# Side-chain swaps in a minibinder for glycine cleavage system H protein

The starting design was a 91-residue minibinder that laid helices 1 and 4 against the glycine cleavage system H protein of an Omnitrophica bacterium. All structures and binding effects described here were predicted by computation, and none was measured.

Target sequence: MVSPQELLYTQTHEWAKIEDNTVKIGISFYLQSHLGEITFLELPPLGRRVKQFEKIAVIEAMKAVVDIHSPLSGEVIQINEKLKETPQLINSSPYQEGWLLILKIENPEEKSQLMSFEEYEKFLQTTG

Starting design: SELRREIERLLQRIKGLIRVLLKYYDPNDPDVKEVKRLFDELLAAKDDEVKMRLIKEIAKVMGRLAEKDDEFKEFLLKISIKLYERMKADQ

Predicted complex (target, then binder):
């Protein structure tokens, strides 16, 4: 089970769970609630290498279509295959069943650019 | 193949759109019923050319539905614009 308080966050509302040399990536409750029901997403292929904050996915939802950016540089080693059939899991379970992908971390020092839960909550108050 | 991958992406996109159609339209609307019927036929089809024909038929009915509801029309437009922007950026 992923606790929101233990995650790192981006300004574009991705969350990151770092475990050893991998990072699991999803979108926050805040983002999915503002998107409405998600109808489709496009995930990257396995083996794709991405840089920090590079676009890695697209979410199509009732209220918006948004780009999803990587919290860290890395190589895509796993995608959540369940989302191909059931993208609305992101709405119902953003921190658990609704994870998007896992990267092998390339540059661990990059996590210093991410927000803690407390910083993210303050950030949300200013965006509003 | 690339064609089969594109067909699969379109199929999943249509499945998602159908799931939300009931938020905009009466489930007994003839066009809603037609989209669902065509999608069932699409799921059963084996031939890629048949699948593409069915996808095009579904798109036509979705277009008719979009003319009936401004919010649904705007939703489909957002998807189309984003897809167009991605295609241009990838060139």
């Amino acid at each position: 089970m992923v606790s929101p308080q233990e995650l790192l966050y981006t300004q574009t509302h991705e969350w990151a769970k770092i475990e050893d040399n991998t990072v699991k990536i999803g979108i926050s409750f805040y983002l999915q609630s503002h998107l409405g029901e998600i109808t489709f997403l496009e995930l990257p292929p396995l083996g794709r290498r991405v840089k920090q904050f590079e676009k890695i996915a697209v979410i199509e939802a009732m209220k918006a279509v948004v780009d999803i950016h990587s919290p860290l540089s890395g190589e895509v080693i796993q995608i959540n295959e369940k989302l191909k059939e059931t993208p609305q899991l992101i709405n119902s379970s953003p921190y658990q069943e609704g994870w998007l992908l896992i990267l092998k971390i390339e540059n661990p020092e990059e996590k210093s650019q991410l927000m803690s839960f407390e910083e993210y909550e303050k950030f949300l108050q200013t965006t509003g | 193949s690339e064609l089969r991958r594109e067909i699969e992406r379109l199929l999943q996109r249509i499945k998602g759109l159908i799931r939300v159609l009931l938020k905009y339209y009466d489930p007994n609307d003839p066009d809603v019923k037609e989209v669902k019927r065509l999608f069932d036929e699409l799921l059963a089809a084996k031939d890629d050319e048949v699948k593409m024909r069915l996808i095009k038929e579904i798109a036509k009915v979705m277009g008719r539905l979009a003319e009936k509801d401004d919010e649904f029309k705007e939703f489909l437009l957002k998807i189309s614009i984003k897809l167009y922007e991605r295609m241009k950026a990838d060139q």

Binder helix 1 covered target Phe40 and formed salt bridges with target Glu37, Glu60 and Glu85. Helix 4 lay against the target's Met62 loop and neighboring strands, pairing with target Glu42 and Asp67. Each variant was made from the baseline, the best design up to that point, and compared with it.

1. R9Y and R13E replaced two helix 1 arginines that rested on target Phe40, with Arg13 also forming a salt bridge to target Glu60. The pair was computed to be strongly unfavorable. No reliable binding pose emerged, perhaps because Glu13 would face a like charge.

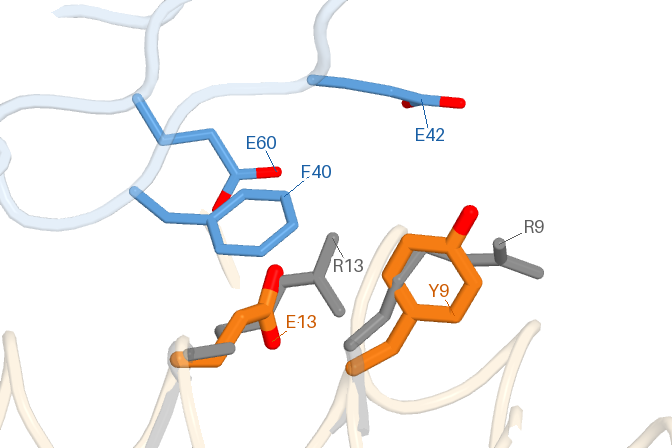
R13E and R9Y are shown near target Phe40, Glu42 and Glu60, with old side chains gray, new ones orange and target residues blue. Throughout, dashed lines are the polar contacts of just the one model drawn; a bond that most other predictions lack is treated as absent in the text.

2. K23N removed a helix 1 lysine that paired with target Glu37 and touched Met62, while K82R replaced a helix 4 lysine that lay on target Val58 and Val65 and paired with Asp67. This variant was computed to be favorable and became the baseline. Asn23 kept only the Met62 contact. Arg82, though near positive target Lys55, retained the Val65 and Asp67 contacts and added a hydrogen bond to the Val65 backbone. That bond may have helped, but neither swap was tested alone.

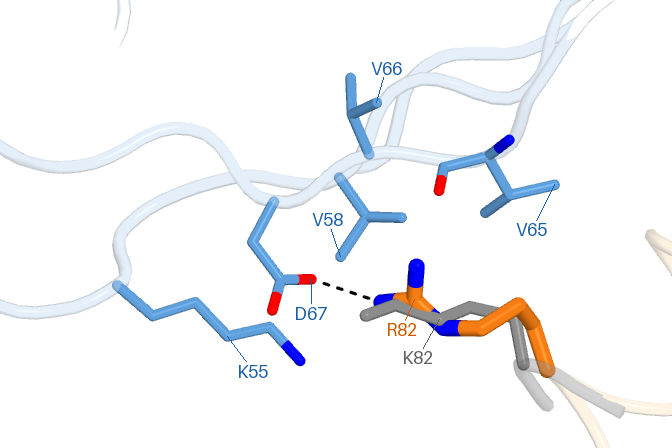
K82R is shown with target Lys55, Val58, Val65 and Asp67.

3. R13F and I79N altered both sides of the contact with target Glu60, which paired with binder Arg13 and touched Ile79 of helix 4. The result was computed to be highly unfavorable, with no dependable pose. Losing the salt bridge while making a packing residue polar was a plausible cause.

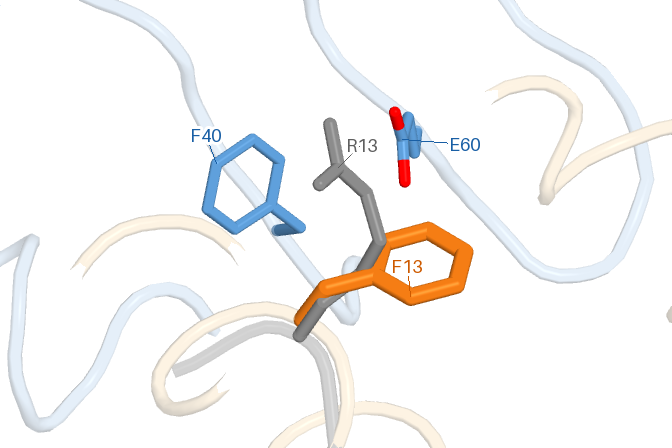
R13F is overlaid on the baseline pose beside target Phe40 and Glu60.

4. R19K was combined with R82Y. Arg19 of helix 1 had paired with target Glu37 and hydrogen-bonded to Gln88 and the Ile38 backbone, while Arg82 had held target Val65 and Asp67. The swaps were computed to be strongly unfavorable. Lys19 made only a hydrogen bond to the target Glu85 backbone, and Tyr82 traded the salt bridge for hydrogen bonds to target Lys55 and Asp67. Lysine's single amino group probably could not serve as many partners as arginine's broad guanidinium group.

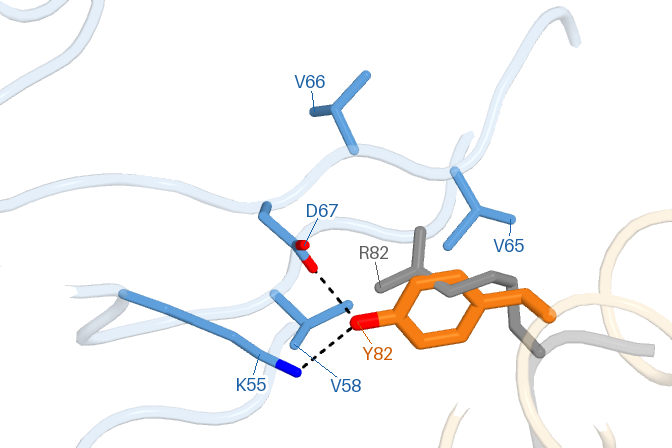
R82Y appears among target Lys55, Val58, Val65 and Asp67.

5. R9Y changed a residue resting on target Phe40, and R82K restored the original lysine opposite target Val65 and Asp67. Their effect was computed to be very unfavorable, and the binder could not be placed reliably. Since Lys82 had supported a pose in the starting design, the bulky Tyr9 was the likelier cause.

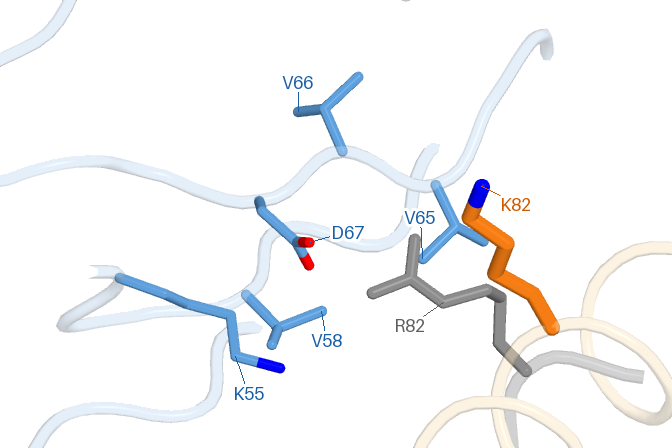
R82K is drawn beside target Val58, Val65 and Asp67.

6. F75L and I79F reshaped the hydrophobic face of helix 4, where Phe75 lay on target Thr39, Ala61 and Met62, and Ile79 on target Glu60. This combination was computed to be strongly unfavorable. No credible complex resulted, possibly because a ring at position 79 crowded the interface while leucine underfilled position 75.

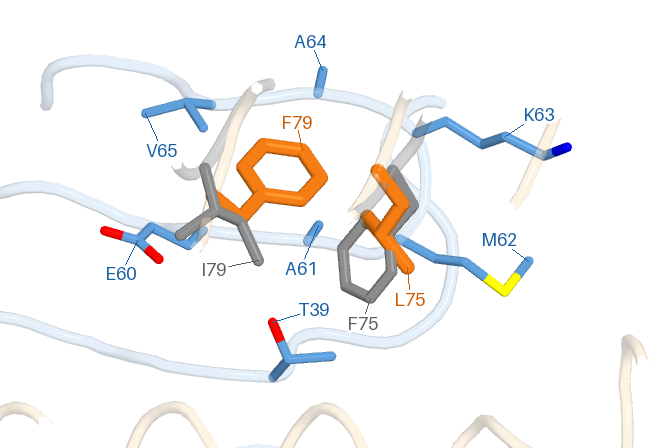
I79F and F75L are shown with target Thr39, Glu60, Ala61 and Met62.

7. Q12W replaced a helix 1 glutamine that touched target Phe40 and hydrogen-bonded to Glu85, while F75L removed the ring beside the target's Met62 loop. The variant was computed to be roughly neutral and was not kept. Trp12 lay against target Phe40, Lys84 and Glu85, whereas Leu75 reached only Met62. A packing gain may have offset a loss, or both swaps may have mattered little.

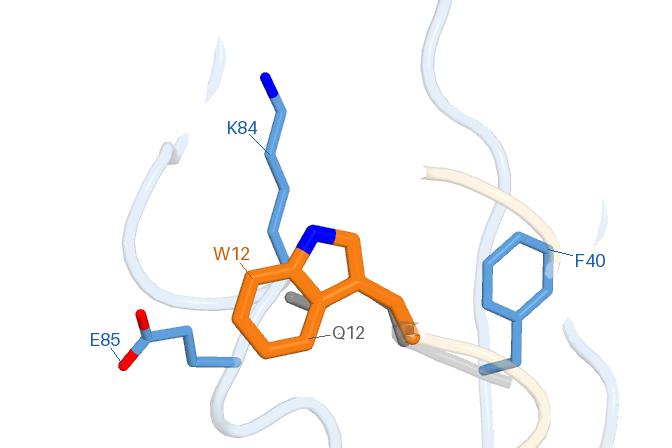
Q12W is shown beside target Phe40, Lys84 and Glu85.

8. V20P and I79N replaced a helix 1 valine that contacted target Glu37, Thr39 and Met62, and the isoleucine next to target Glu60. Together they were computed to be highly unfavorable, leaving the pose uncertain. Proline lacks the backbone hydrogen-bond donor that a helix uses and may have distorted helix 1, although Asn79 could also have contributed.

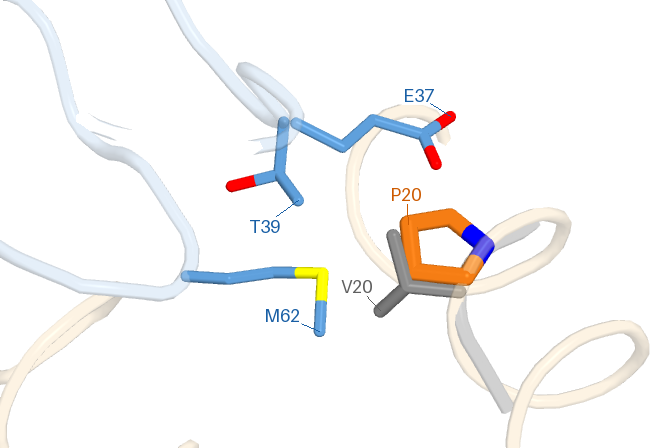
V20P is overlaid on the baseline pose near target Glu37, Thr39 and Met62.

9. Q12R and G16E added charges to helix 1, where Gln12 met target Phe40 and Glu85, and Gly16 just grazed target Thr39. The outcome was computed to be strongly unfavorable, without a trustworthy pose. Glutamate may have needed more room than glycine left, and its charge probably suited this acidic surface poorly.

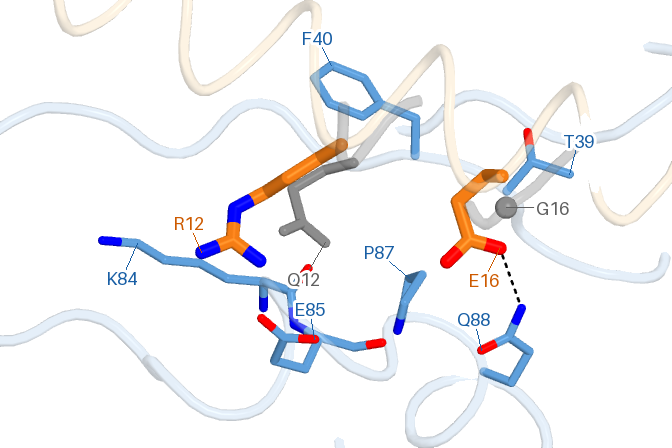
Q12R and G16E appear with target Thr39, Phe40, Glu85 and Gln88.

10. F75M and I79V exchanged the hydrophobic residues lying on target Thr39, Glu60, Ala61 and Met62. These swaps were computed to be unfavorable. Met75 touched only target Met62, and Val79 touched Glu60 and Val65. Binder Lys78 lost its hydrogen bond to the target Lys63 backbone, and binder Arg86 its salt bridge to target Glu42, suggesting that smaller side chains seated helix 4 differently.

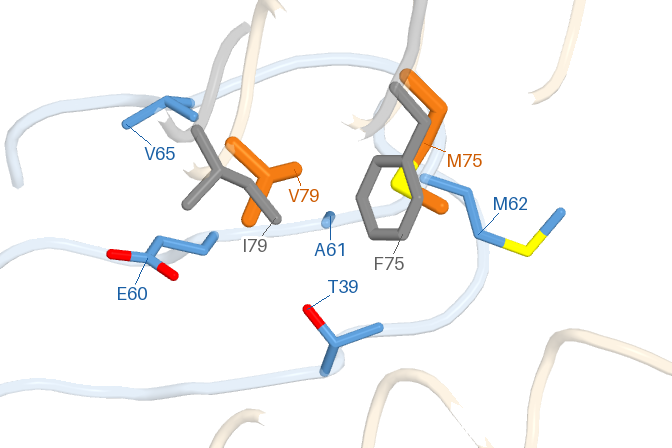
F75M and I79V are drawn with target Thr39, Glu60, Met62 and Val65.

11. K78E reversed the charge of the helix 4 residue bonded to the target Lys63 backbone, and R82K shortened the one holding target Val65 and Asp67. The change was computed to be very unfavorable. Glu78 scarcely reached the target, and Lys82 kept only its packing on target Val65. The loss of both backbone bonds and the salt bridge probably loosened helix 4.

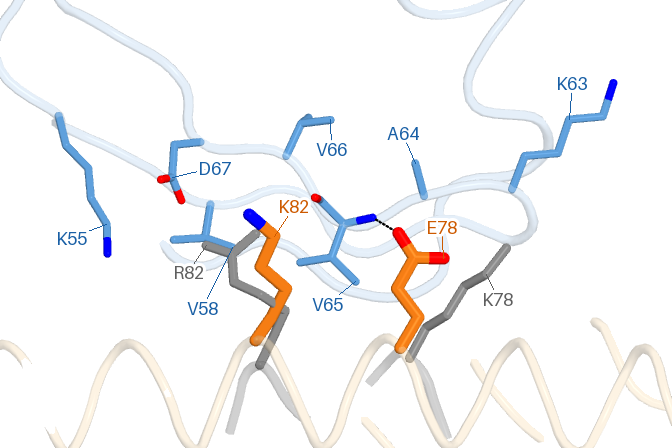
R82K and K78E are shown near target Lys63, Ala64, Val65 and Asp67.

12. R13Y removed the salt-bridge partner of target Glu60, and F75L the ring on target Thr39, Ala61 and Met62. This variant was computed to be strongly unfavorable and had no reliable pose. Because Leu75 had been tolerated in variant 7, the swap at position 13 was the more probable cause.

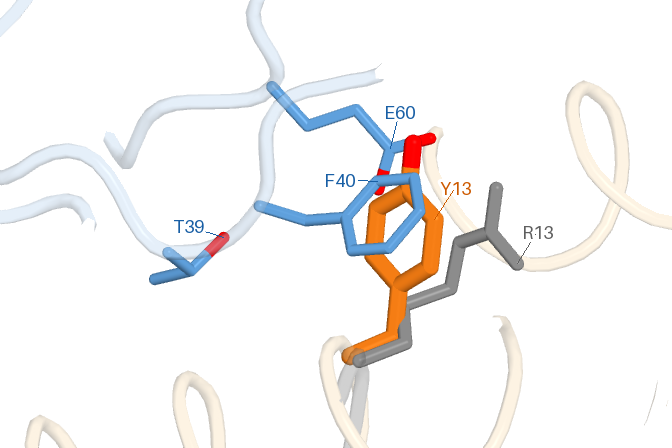
R13Y is overlaid on the baseline pose beside target Thr39, Phe40 and Glu60.

13. Q12L replaced the glutamine on target Phe40 and Glu85, and R19K the arginine linking target Glu37, Ile38 and Gln88. The pair was computed to be highly unfavorable. Leu12 touched the same residues as Trp12 had, while Lys19 again bonded only to the target Glu85 backbone. The parallel with variant 4 suggested that positive charge alone was insufficient at position 19.

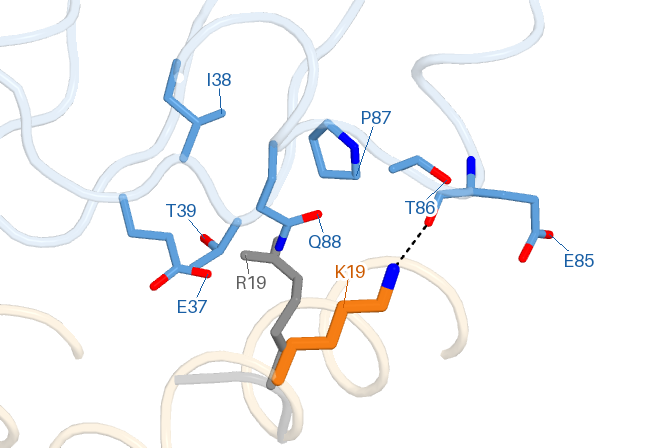
R19K appears among target Glu37, Ile38, Glu85 and Gln88.

14. L17I altered a helix 1 residue that only brushed target Thr39, and K78R the lysine bonded to the target Lys63 backbone. The result was computed to be favorable, and both swaps entered the baseline. Ile17 remained peripheral, but Arg78 lay against target Lys63 and bonded to the backbones of both Met62 and Lys63. Binder Tyr24 gained a hydrogen bond to target Glu37, while binder Val20 and Asn23 lost some packing. A fuller grip on the loop was a plausible explanation, though Ile17 may have contributed indirectly.

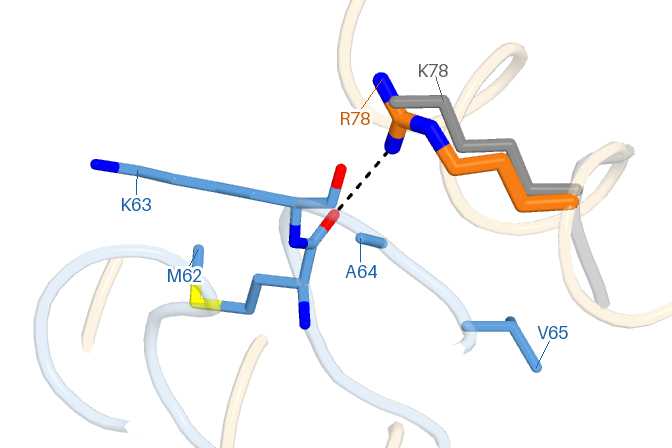
K78R is shown with target Met62, Lys63, Ala64 and Val65.

15. R19K shortened the residue contacting target Glu37 and Gln88, while F75W enlarged the ring on target Thr39, Ala61 and Met62. Their joint effect was computed to be strongly unfavorable, and no convincing pose was found. This matched the earlier Lys19 variants, so the effect of tryptophan remained unclear.

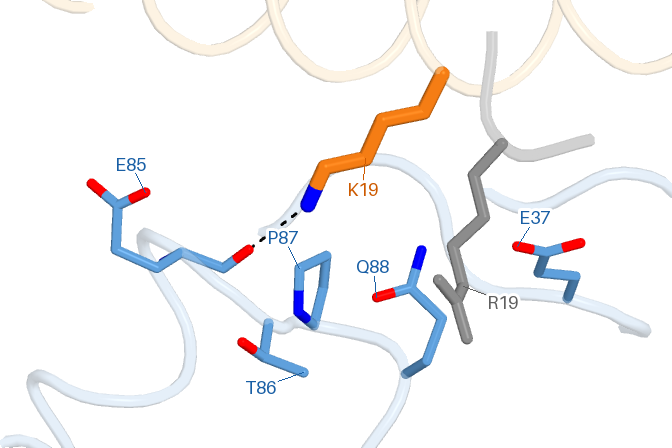
R19K is drawn beside target Glu37, Glu85 and Gln88.

16. R19Y and R82M put uncharged residues in place of the partners of target Glu37 and Asp67. The variant was computed to be very unfavorable. Tyr19 still lay on target Glu37 and Gln88, and Met82 touched target Glu60 and Val65, but both salt bridges were gone. Packing apparently could not replace charge pairing.

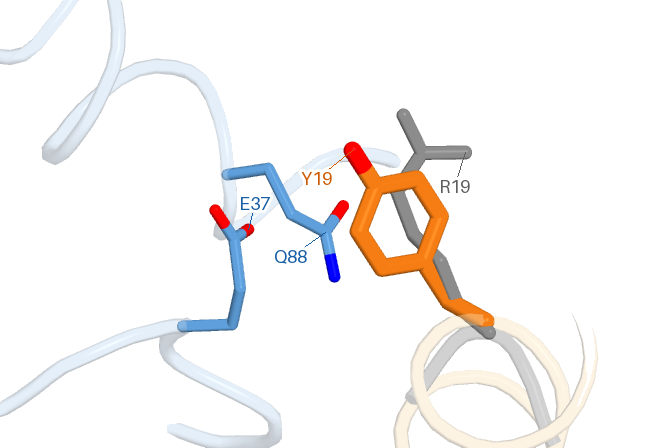
R19Y is shown with target Glu37 and Gln88.

17. G16T added a side chain where glycine skimmed target Thr39, and R19F replaced the arginine on target Glu37 and Gln88. The combination was computed to be highly unfavorable, with no dependable pose. Crowding at position 16, loss of the salt bridge, or both could have been responsible.

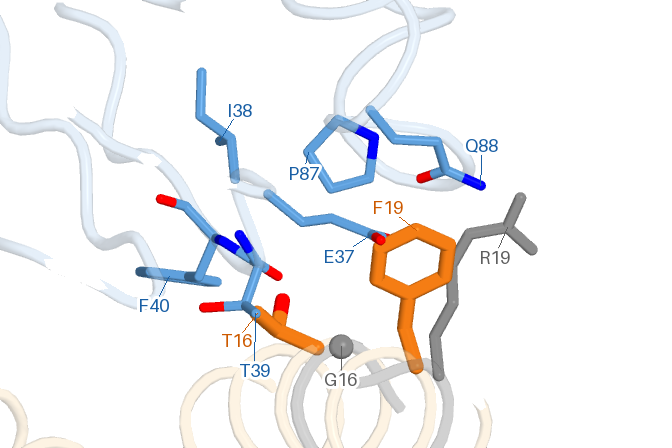
R19F and G16T are overlaid on the baseline pose near target Glu37, Thr39 and Gln88.

18. R9H changed the arginine resting on target Phe40, and N23K restored lysine where asparagine now hardly reached target Glu37. These swaps were computed to be favorable and were carried into the baseline. His9 kept the Phe40 contact and Lys23 regained its salt bridge to Glu37, although binder Arg78 lost its bond to the target Lys63 backbone. The restored charge pair probably helped, but its effect could not be separated from that of His9.

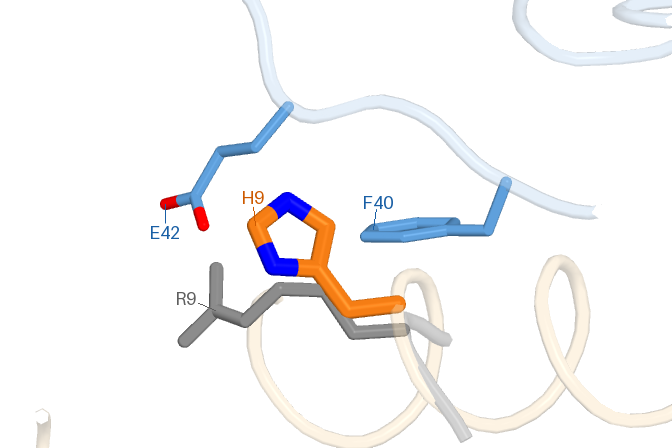
R9H appears beside target Phe40 and Glu42.

19. R78S and R82K replaced the arginines bonded to the backbones of target Met62 and Val65. The outcome was computed to be strongly unfavorable. Ser78 made almost no contact, and Lys82 paired with target Asp67 but sat near positive target Lys55 and made no backbone bond. The salt bridge apparently could not make up for the missing backbone contacts.

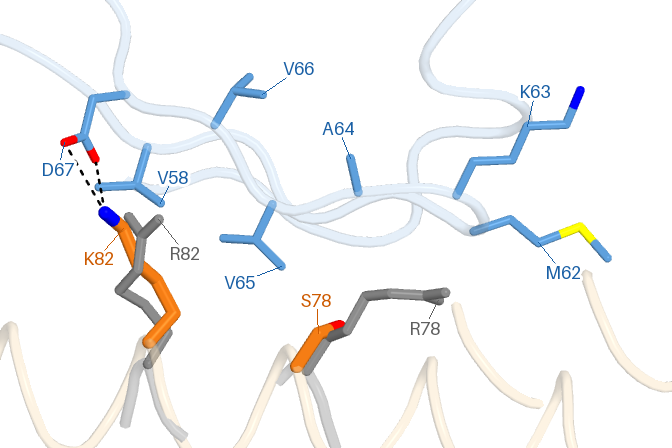
R82K and R78S are shown with target Met62, Lys63, Val65 and Asp67.

The best design was variant 18, which differed from the start by R9H, L17I, K78R and K82R. It was computed to be far more favorable than the starting design, and its interface was predicted with confidence.

Final design: SELRREIEHLLQRIKGIIRVLLKYYDPNDPDVKEVKRLFDELLAAKDDEVKMRLIKEIAKVMGRLAEKDDEFKEFLLRISIRLYERMKADQ

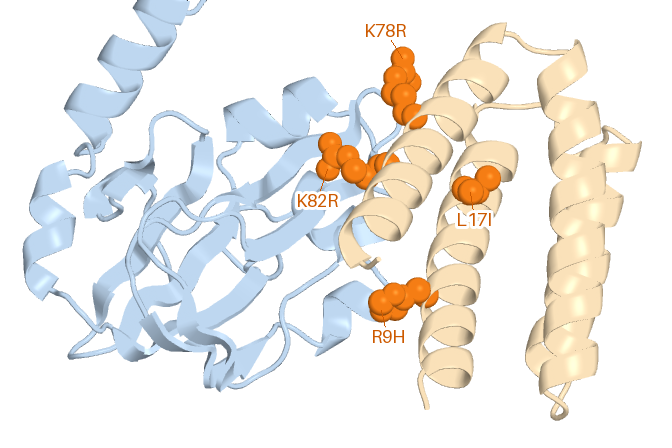
The final complex is shown with the target pale blue, the binder pale orange and the side chains that differ from the start as orange spheres.

For this target, the predictions favored a positively charged binder face with closely fitted hydrophobic contacts. On helix 1, they favored Arg13 opposite target Glu60 and Arg19 linking target Glu37, Ile38 and Gln88, supported by binder Lys15, Lys23 and Tyr24. On helix 4, they favored arginines at 78 and 82 that could bond to the target backbone, with Arg82 and Arg86 pairing with target Asp67 and Glu42. Binder Val20, Tyr24 and Phe75 surrounded target Met62, binder Ile79 lay on target Glu60, and binder His9 and Gln12 covered target Phe40.

Because swaps always came in pairs, their individual effects remained inferences. Within that limit, the predictions argued against replacing binder Arg13 or Arg19, even with lysine at 19, and against tyrosine at 9, larger residues at Gly16, proline at 20, short or acidic residues at 78, uncharged residues at 82, and changing Phe75 and Ile79 together.